User: The target is isoform 2 of profilin-2: MAGWQSYVDNLMCDGCCQEAAIVGYCDAKYVWAATAGGVFQSITPVEIDMIVGKDREGFFTNGLTLGAKKCSVIRDSLYVDGDCTMDIRTKSQGGEPTYNVAVGRAGRALVIVMGKEGVHAGTINKKTYELALYLKRSVTNLYLAS

The starting antibody Fv, numbered sequentially along each chain: VH: QVQLQESGPGLVKPSETLSLTCTVSGFLIREDAYHWVRQAPGKGLEWLGVIFLDTFRIYNTPFTSRLTISVDTSKNQFSLKLSSVTAADTAVYYCARQPETHFAHWGQGTLVTVSS VL: EIVLTQSPDFQSVTPKEKVTITCRASQSVRIGLHWYQQKPDQSPKLLIKHASELVSGIPSRFSGSGSGTDFTLTINSLEAEDAATYYCQQDWSPIWTFGQGTKLEIK

Modelled complex:
């Protein structure tokens, strides 16, 4: 998926993000592109199902994982028209920092972005939202899927 | 009325930087992706690159080291800079709007000649 | 990079004839293939989007077909004003590419 990697790589250029991924959640339910060496490259179909599933409450209590990394869900608007995003935060396991993550729904795919230490959730959400909106509207693979 | 209009110098010396601006009316530049495409005399269309706000810029492979595309939302404009030009960069340069998956609106084109 | 190869490069045509231009992609672009007309000294004009959708305002003698790797633009009854160069373009992958063009001239 060479074309999809271009979007992931471009998110890294401004220095705010440590990794990103584009993952399918319909027919092609797997990672299409991801930053090498991060956890998002290991996201599983079960983890994708937890993100997109009809139960929009259980993950507030139980959390979720991304590439086996444990996370808390902070805000869910994934199925709210005009937003289509979730805010997530990694959990500290062994004293490591926590990082803000956003998920954006882009037609048949998800955009997932993790910020560097100290990067505000709003910054990561904005980047994720804008890319997801562009992809949903402007890439034929995603545009006509709806 | 949607209009895209290219502007800039029509003559550029070899090794210098080609600089063009596209002024957009009828749409807000923040809402869509915008492209530069060029056409050498008697040749076909060559896609140069795309910009969408500060979210991404993607350049065609031969141009990654020489091309910069930028946007000024306050003026509703986007610009092209192509460094270290040679005669091979002589072409008509078009700006184009991508509202969806295709190039729906094109500027009239501006010829840039690279010559000593 | 997805390479688009058009056939023929050039064709002399007679008015009222049916004209067929092809575009072949080096890998599947599904329906992310669009057709443009460019008359001399003019900017390109979108004719067909998503392989087969006729753009509003384009004459119904133009049609497009195909998916995946093989695409066709058809002009059912050529008119003199259709003398132009025709390009296919794909947007399935972000290194967006054009075919080399097919020039139609009137005999």
């Amino acid at each position: 998926m060479a074309g999809w990697q271009s979007y992931v790589d471009n998110l890294m250029c401004d220095g705010c993000c440590q990794e990103a991924a584009i993952v399918g959640y319909c027919d092609a339910k797997y990672v299409w592109a991801a930053t090498a060496g991060g956890v998002f490259q290991s996201i599983t179909p079960v983890e994708i199902d937890m993100i997109v599933g009809k139960d929009r409450e259980g993950f507030f209590t139980n959390g979720l994982t991304l590439g086996a990394k444990k996370c808390s869900v902070i805000r869910d608007s994934l199925y709210v028209d005009g937003d289509c995003t979730m805010d997530i935060r990694t959990k500290s396991q062994g004293g490591e920092p926590t990082y803000n993550v956003a998920v954006g729904r882009a037609g048949r795919a998800l955009v997932i972005v993790m910020g560097k230490e100290g990067v505000h959730a709003g910054t990561i959400n904005k980047k994720t939202y804008e890319l997801a909106l562009y992809l949903k509207r402007s890439v034929t693979n995603l545009y006509l899927a709806s | 009325q949607v209009q895209l209009q290219e502007s800039g110098p029509g003559l550029v010396k070899p090794s210098e930087t080609l600089s063009l601006t596209c002024t957009v009316s009828g749409f807000l530049i923040r809402e869509d992706a915008y492209h530069w495409v060029r056409q050498a005399p008697g040749k076909g269309l060559e896609w140069l690159g795309v910009i969408f706000l500060d979210t991404f810029r993607i350049y065609n492979t031969p141009f990654t080291s020489r091309l910069t595309i930028s946007v000024d939302t306050s003026k509703n404009q986007f610009s092209l800079k192509l460094s270290s030009v040679t005669a091979a960069d002589t072409a008509v340069y078009y700006c184009a709007r991508q509202p969806e998956t295709h190039f729906a609106h094109w500027g009239q084109g501006t010829l840039v000649t690279v010559s000593s | 990079e997805i390479v688009l190869t058009q056939s023929p490069d050039f064709q002399s045509v007679t008015p009222k004839e049916k004209v067929t231009i092809t575009c072949r992609a080096s890998q599947s672009v599904r329906i992310g293939l669009h057709w443009y007309q460019q008359k001399p000294d003019q900017s390109p004009k979108l004719l067909i989007k998503h392989a087969s959708e006729l753009v509003s305002g384009i004459p119904s003698r133009f049609s497009g077909s195909g998916s995946g790797t093989d695409f066709t633009l058809t002009i059912n009854s050529l008119e003199a004003e259709d003398a132009a160069t025709y390009y296919c373009q794909q947007d399935w992958s972000p290194i967006w590419t054009f075919g080399q063009g097919t020039k139609l001239e009137i005999k």

All structures and binding effects here are computed predictions that only experiments could confirm.

Does I to L at VL position 31 weaken the interaction?

Reply: Yes, it is predicted to weaken it. VL I31 rests against target L144. Leucine is equally hydrophobic but branches differently; the variant has no reliable modelled pose, so the cause is unclear. The starting design remains the template, the best so far.

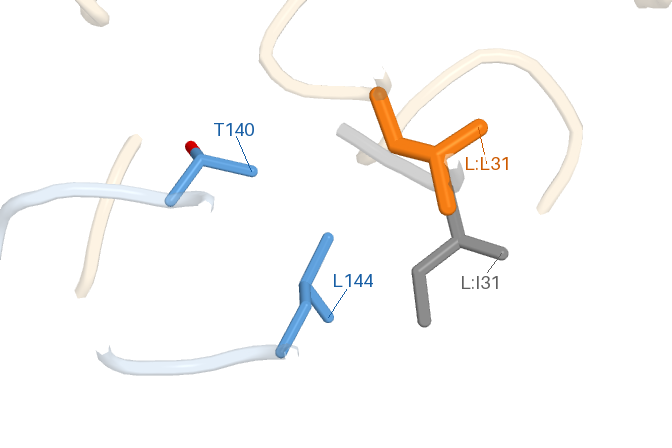
I to L at VL position 31 near target T140 and L144, with the old side chain gray, the new orange and target residues blue. Throughout, dashed lines are the polar contacts of just the one model drawn; the text follows the consensus of the predictions, so the two can differ.

User: Do L to G at VH position 53 and F to G at VH position 56 make a weaker binder?

Reply: Yes, far weaker in the prediction. VH L53 touches target E130, and VH F56 covers target Y7, L131 and Y134. Glycines probably remove that packing and loosen the loop, but the pose is uncertain and neither mutation can be blamed alone.

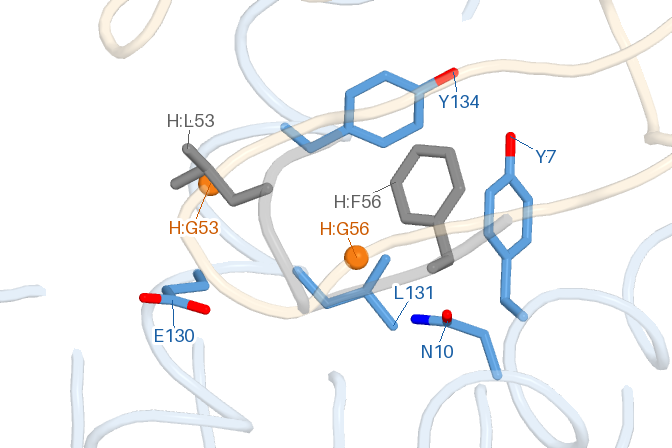
L to G at VH position 53 and F to G at 56, near target Y7, E130, L131 and Y134.

User: With T to N at VH position 55, does the antibody hold on as well?

Reply: No, its predicted hold is much poorer. VH T55 both packs against target E130 and hydrogen bonds to it. Asparagine is also polar, but its shape may not allow both; no dependable pose confirms this.

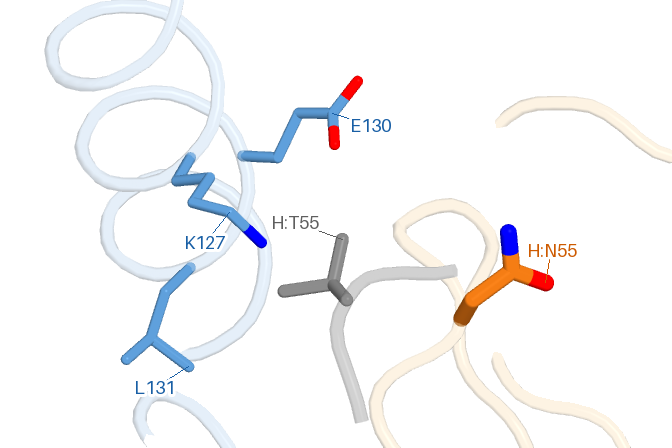
T to N at VH position 55, laid onto the earlier pose near target K127, E130 and L131.

User: Is binding impaired by L to F at VH position 53 with H to F at VL position 50?

Reply: Yes, predicted binding is severely impaired. VH L53 meets target E130, while VL H50 only grazes target T140. The variant cannot be placed with confidence, leaving each new ring's role unclear.

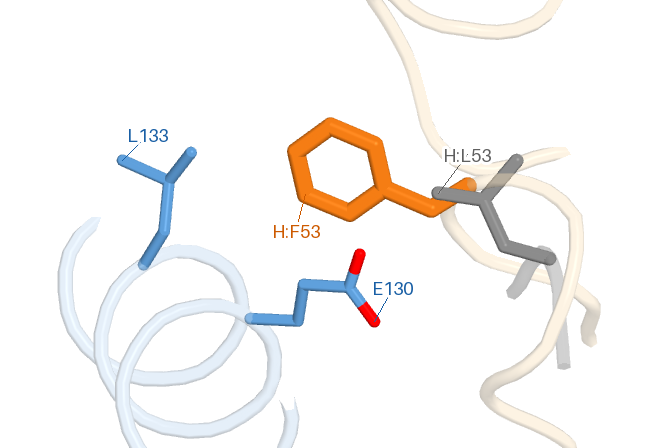
L to F at VH position 53, near target E130 and L133.

User: Do F to R at VH position 52 and L to I at VH position 53 weaken the interaction?

Reply: Yes, greatly, according to the prediction. VH F52 lies against target Y134, and VH L53 against target E130. Replacing a ring with a charge could spoil the packing, as could altered branching next door. The pose is unresolved and the effects are inseparable.

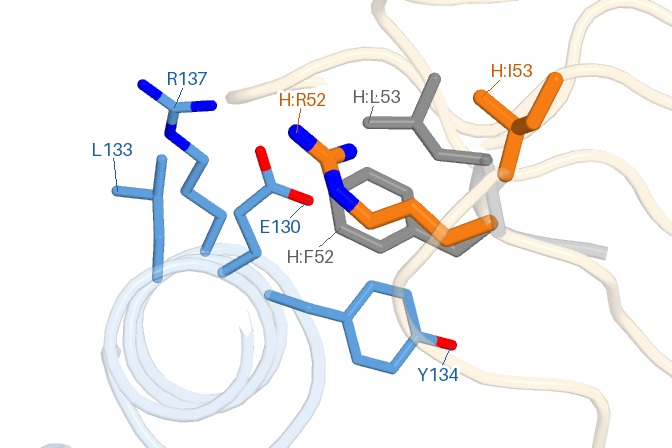
F to R at VH position 52 and L to I at 53, near target E130, L133, Y134 and R137.

User: Does L to F at VH position 53 alone make a weaker binder?

Reply: Yes, a far weaker one is predicted, so this mutation could account for round four by itself. The ring may be too bulky beside target E130, though there is no trustworthy pose to show it.

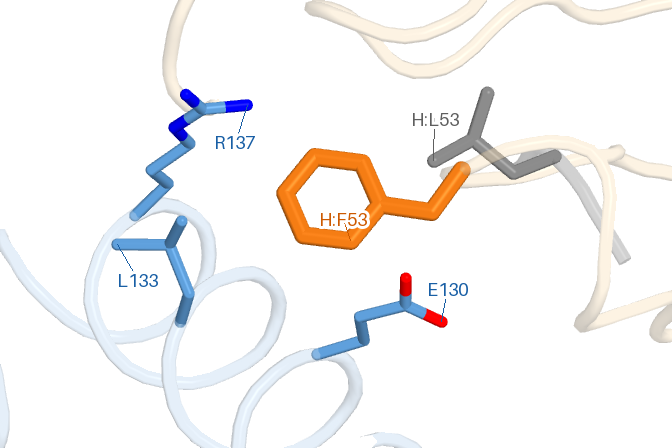
L to F at VH position 53, near target E130, L133 and R137.

User: With D to E at VH position 54 and P to A at VL position 94, does it hold on as well?

Reply: Yes, and even better in the prediction. Both enter the template. VL P94 touches target G3 and Y7; alanine touches target S6 and Y7 and makes a backbone hydrogen bond to S6, perhaps using the NH that proline lacks. Neither acid at VH 54 makes steady contact.

Elsewhere, VH F56 gains packing against target E130 as VH T55 loses it, VH A33 eases off target Y134, and VH R57 loses its backbone bond to target N10. Neither mutation earns sole credit.

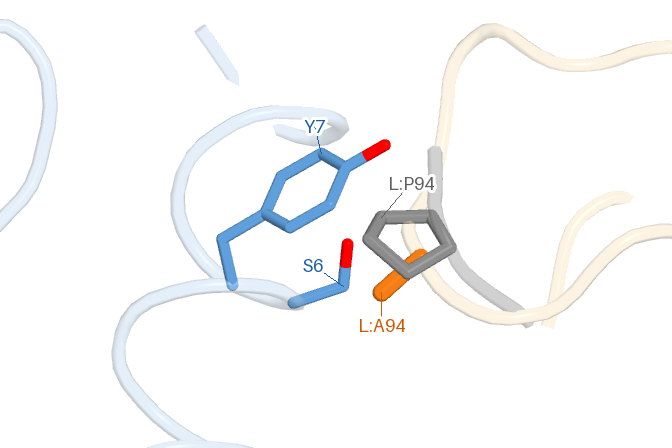
P to A at VL position 94 near target S6 and Y7, with the old binder laid onto the new pose.

User: Is binding impaired by A to Y at VH position 33?

Reply: Yes, computed binding is impaired. Alanine just brushes target Y134, whereas tyrosine packs against target Y134 and R137 and hydrogen bonds to the Y134 backbone. These added contacts do not explain the loss; accommodating the ring may carry a cost.

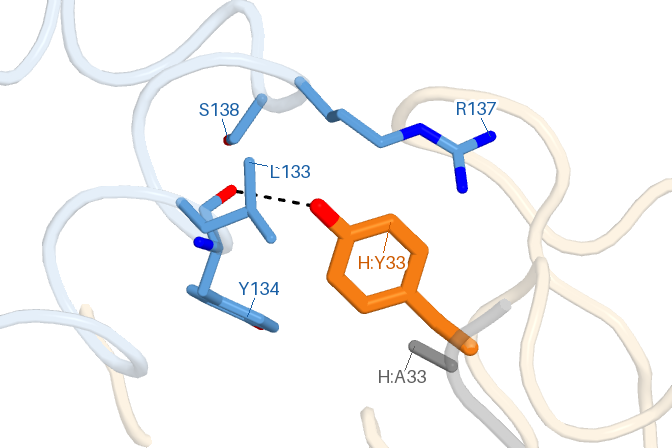
A to Y at VH position 33, near target L133, Y134, R137 and S138.

User: On this template, does I to L at VL position 31 weaken the interaction?

Reply: No, the predicted interaction is essentially unaffected, and isoleucine stays. Both side chains reach target L144. The contrast with round one suggests that this mutation's effect depends on the surrounding design.

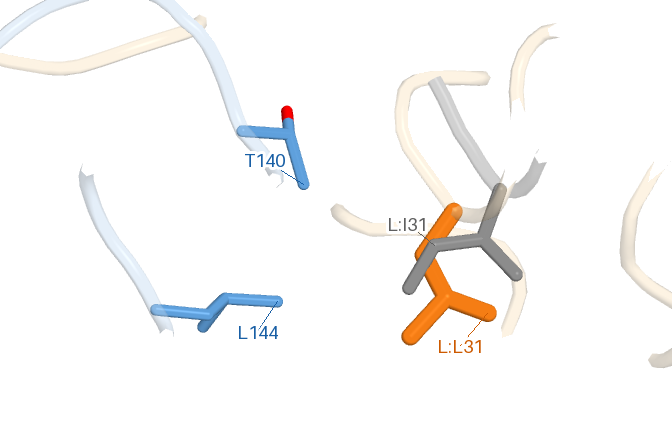
I to L at VL position 31, near target T140 and L144.

User: Does D to H at VL position 91 make a weaker binder?

Reply: No, a stronger one is predicted, and histidine joins the template. Aspartate's hydrogen bond to target T140 gives way to glancing contacts with target Y7 and S138, while VL W92 gains packing against target W4. That neighbouring contact, or removing a charge, may supply the benefit.

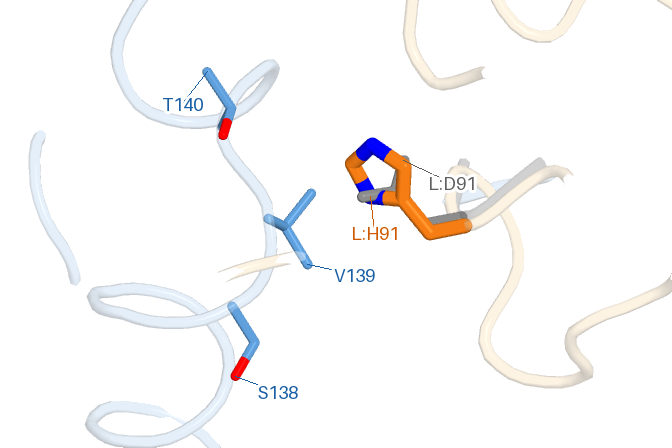
D to H at VL position 91, near target S138, V139 and T140.

User: With F to I at VH position 56, does it hold on as well?

Reply: Yes, its modelled hold improves, so the template takes isoleucine. Both residues contact target E130, L131 and Y134. However, VH E54 now packs against target K126, forms a salt bridge with it and makes a backbone hydrogen bond to target E130, while VH Q98 loses one to target R137. The smaller hydrophobe may let the loop settle closer.

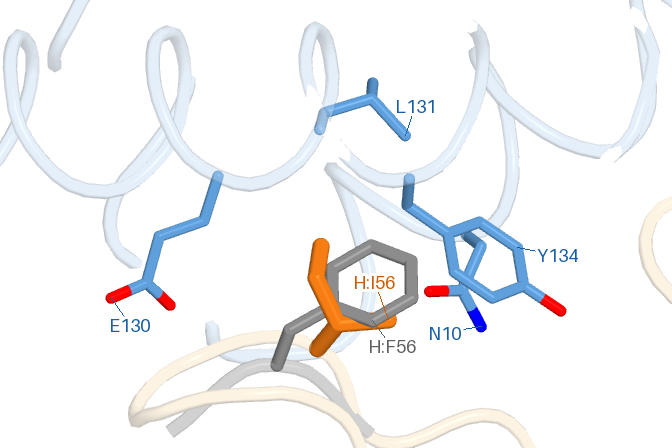
F to I at VH position 56, near target N10, E130, L131 and Y134.

User: Is binding impaired by A to P at VL position 94?

Reply: No, it is predicted to be preserved; alanine stays. Proline gives up the hydrogen bond to target S6 but adds packing against target G3 and W4, and other contacts shift both ways. This hints that VH E54 contributes in round seven, although the background differs.

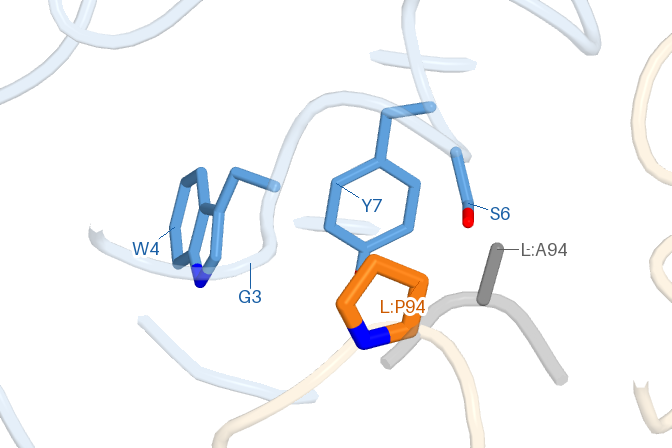
A to P at VL position 94, near target G3, W4, S6 and Y7.

User: Does R to L at VL position 30 weaken the interaction?

Reply: No, the computed interaction is about the same, and the template keeps arginine. It touches target S146, while leucine finds no lasting partner, so that terminal contact seems dispensable.

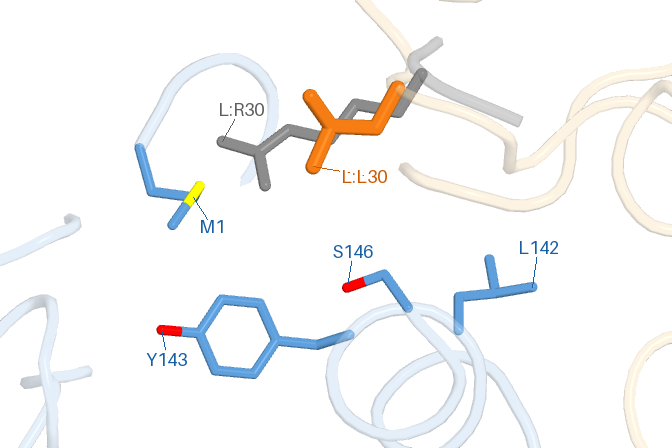
R to L at VL position 30, near target M1, L142, Y143 and S146.

User: Does F to G at VH position 52 make a weaker binder?

Reply: Yes, far weaker by prediction. The ring nestles against target L133, Y134 and R137, and glycine keeps none of this. VH V50 also loses target Y134, and VH T55 loses target K126 and K127. New contacts at target G3 and Y7 do not compensate, suggesting that the ring anchors the loop.

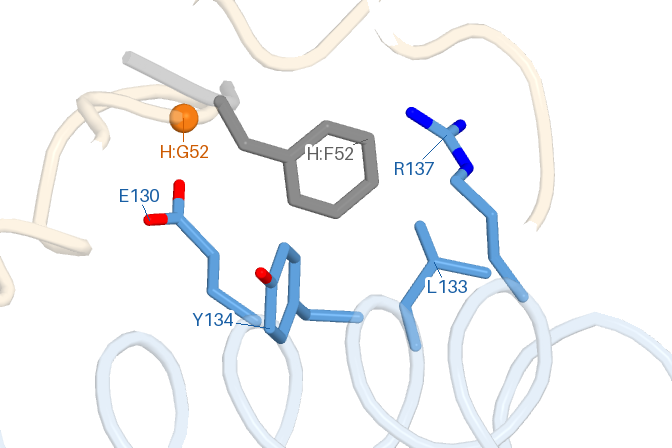
F to G at VH position 52, near target E130, L133, Y134 and R137.

User: With A to L at VL position 94, does it hold on as well?

Reply: No, it is expected to hold less well. Leucine still touches target S6 and Y7 and reaches target N10, but the bond to S6 disappears and VH I58 loses N10. Since proline is tolerated without that bond, bulk is the likelier problem.

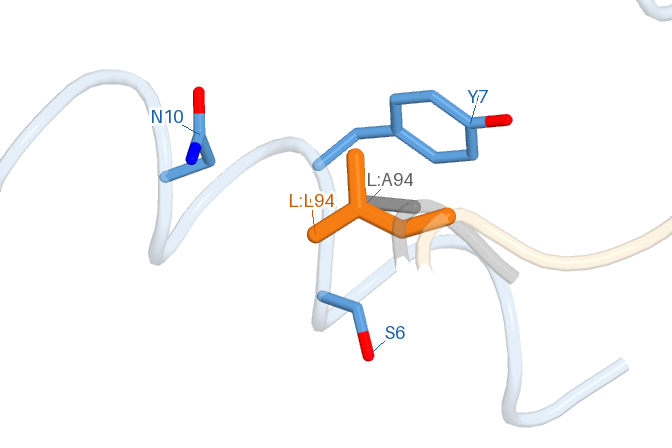
A to L at VL position 94, near target S6, Y7 and N10.

User: Is binding impaired by W to M at VL position 96?

Reply: Yes, predicted binding suffers. Both residues merely skim target Y134, but VL H91 loses a hydrogen bond it makes in the template to the backbone of target S138. Tryptophan may hold that histidine in position.

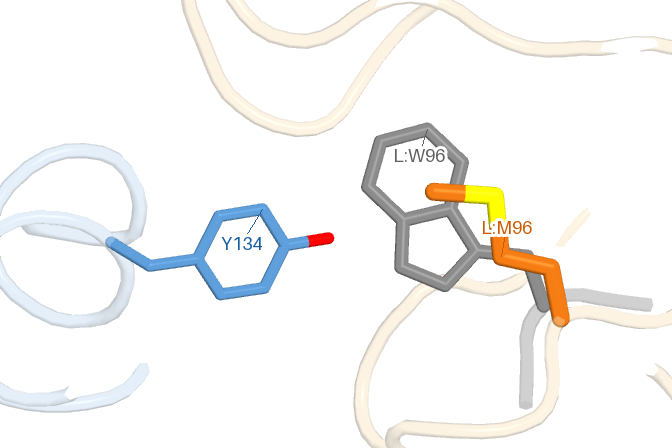
W to M at VL position 96, near target Y134.

User: Does E to A at VH position 54 weaken the interaction?

Reply: Yes, the predicted weakening is large. Alanine loses the salt bridge to target K126 and the backbone bond to target E130. VH T55 also loses its backbone bond to E130 and its packing against target K126 and K127. Glutamate appears to secure the loop despite the nearby like charge of E130.

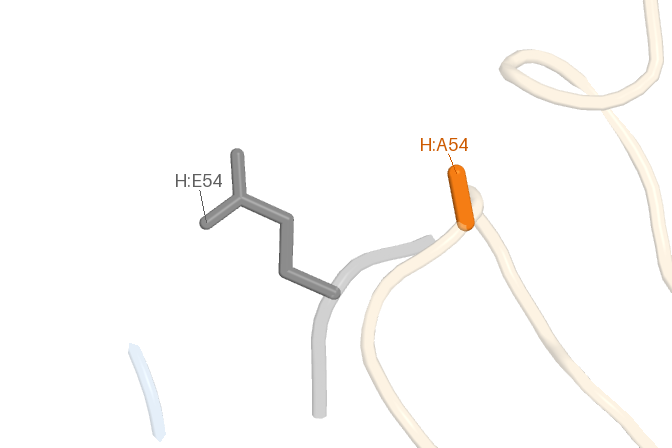
E to A at VH position 54, with the old binder laid onto the new pose.

User: Which design is best overall?

Reply: The template from round eleven, predicted to bind far better than the start: VH: QVQLQESGPGLVKPSETLSLTCTVSGFLIREDAYHWVRQAPGKGLEWLGVIFLETIRIYNTPFTSRLTISVDTSKNQFSLKLSSVTAADTAVYYCARQPETHFAHWGQGTLVTVSS VL: EIVLTQSPDFQSVTPKEKVTITCRASQSVRIGLHWYQQKPDQSPKLLIKHASELVSGIPSRFSGSGSGTDFTLTINSLEAEDAATYYCQQHWSAIWTFGQGTKLEIK

It carries D to E at VH position 54, F to I at VH position 56, D to H at VL position 91 and P to A at VL position 94.

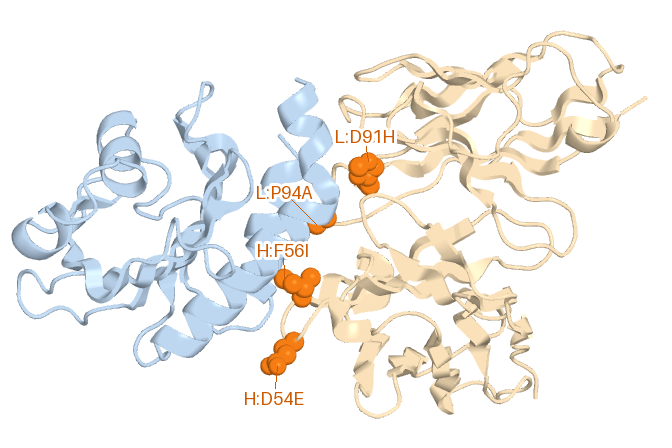
The final complex, with the target pale blue, the binder pale orange and side chains differing from the start as orange spheres.

User: What does this target want from a binder?

Reply: The predictions favor a close fit of VH CDR2 along the target helix from K126 to R137. That means aromatic VH F52 against target Y134, leucine at VH 53, acidic VH E54 facing target K126, VH T55 hydrogen bonding to target E130, and compact, hydrophobic VH I56 against target L131 and Y134. VH D32 adds a salt bridge to target R137, though no round tests it.

In VL, they favor H91 beside target S138, apparently supported by VL W96, with VL W92 against target W4 and alanine or proline at VL 94. VL 30 seems tolerant, and VL 31 depends on context.

They disfavor stripping the side chains from VH 52 or 54, asparagine at VH 55, methionine at VL 96, and extra bulk at VH 33, VH 53 or VL 94, even where it adds contacts.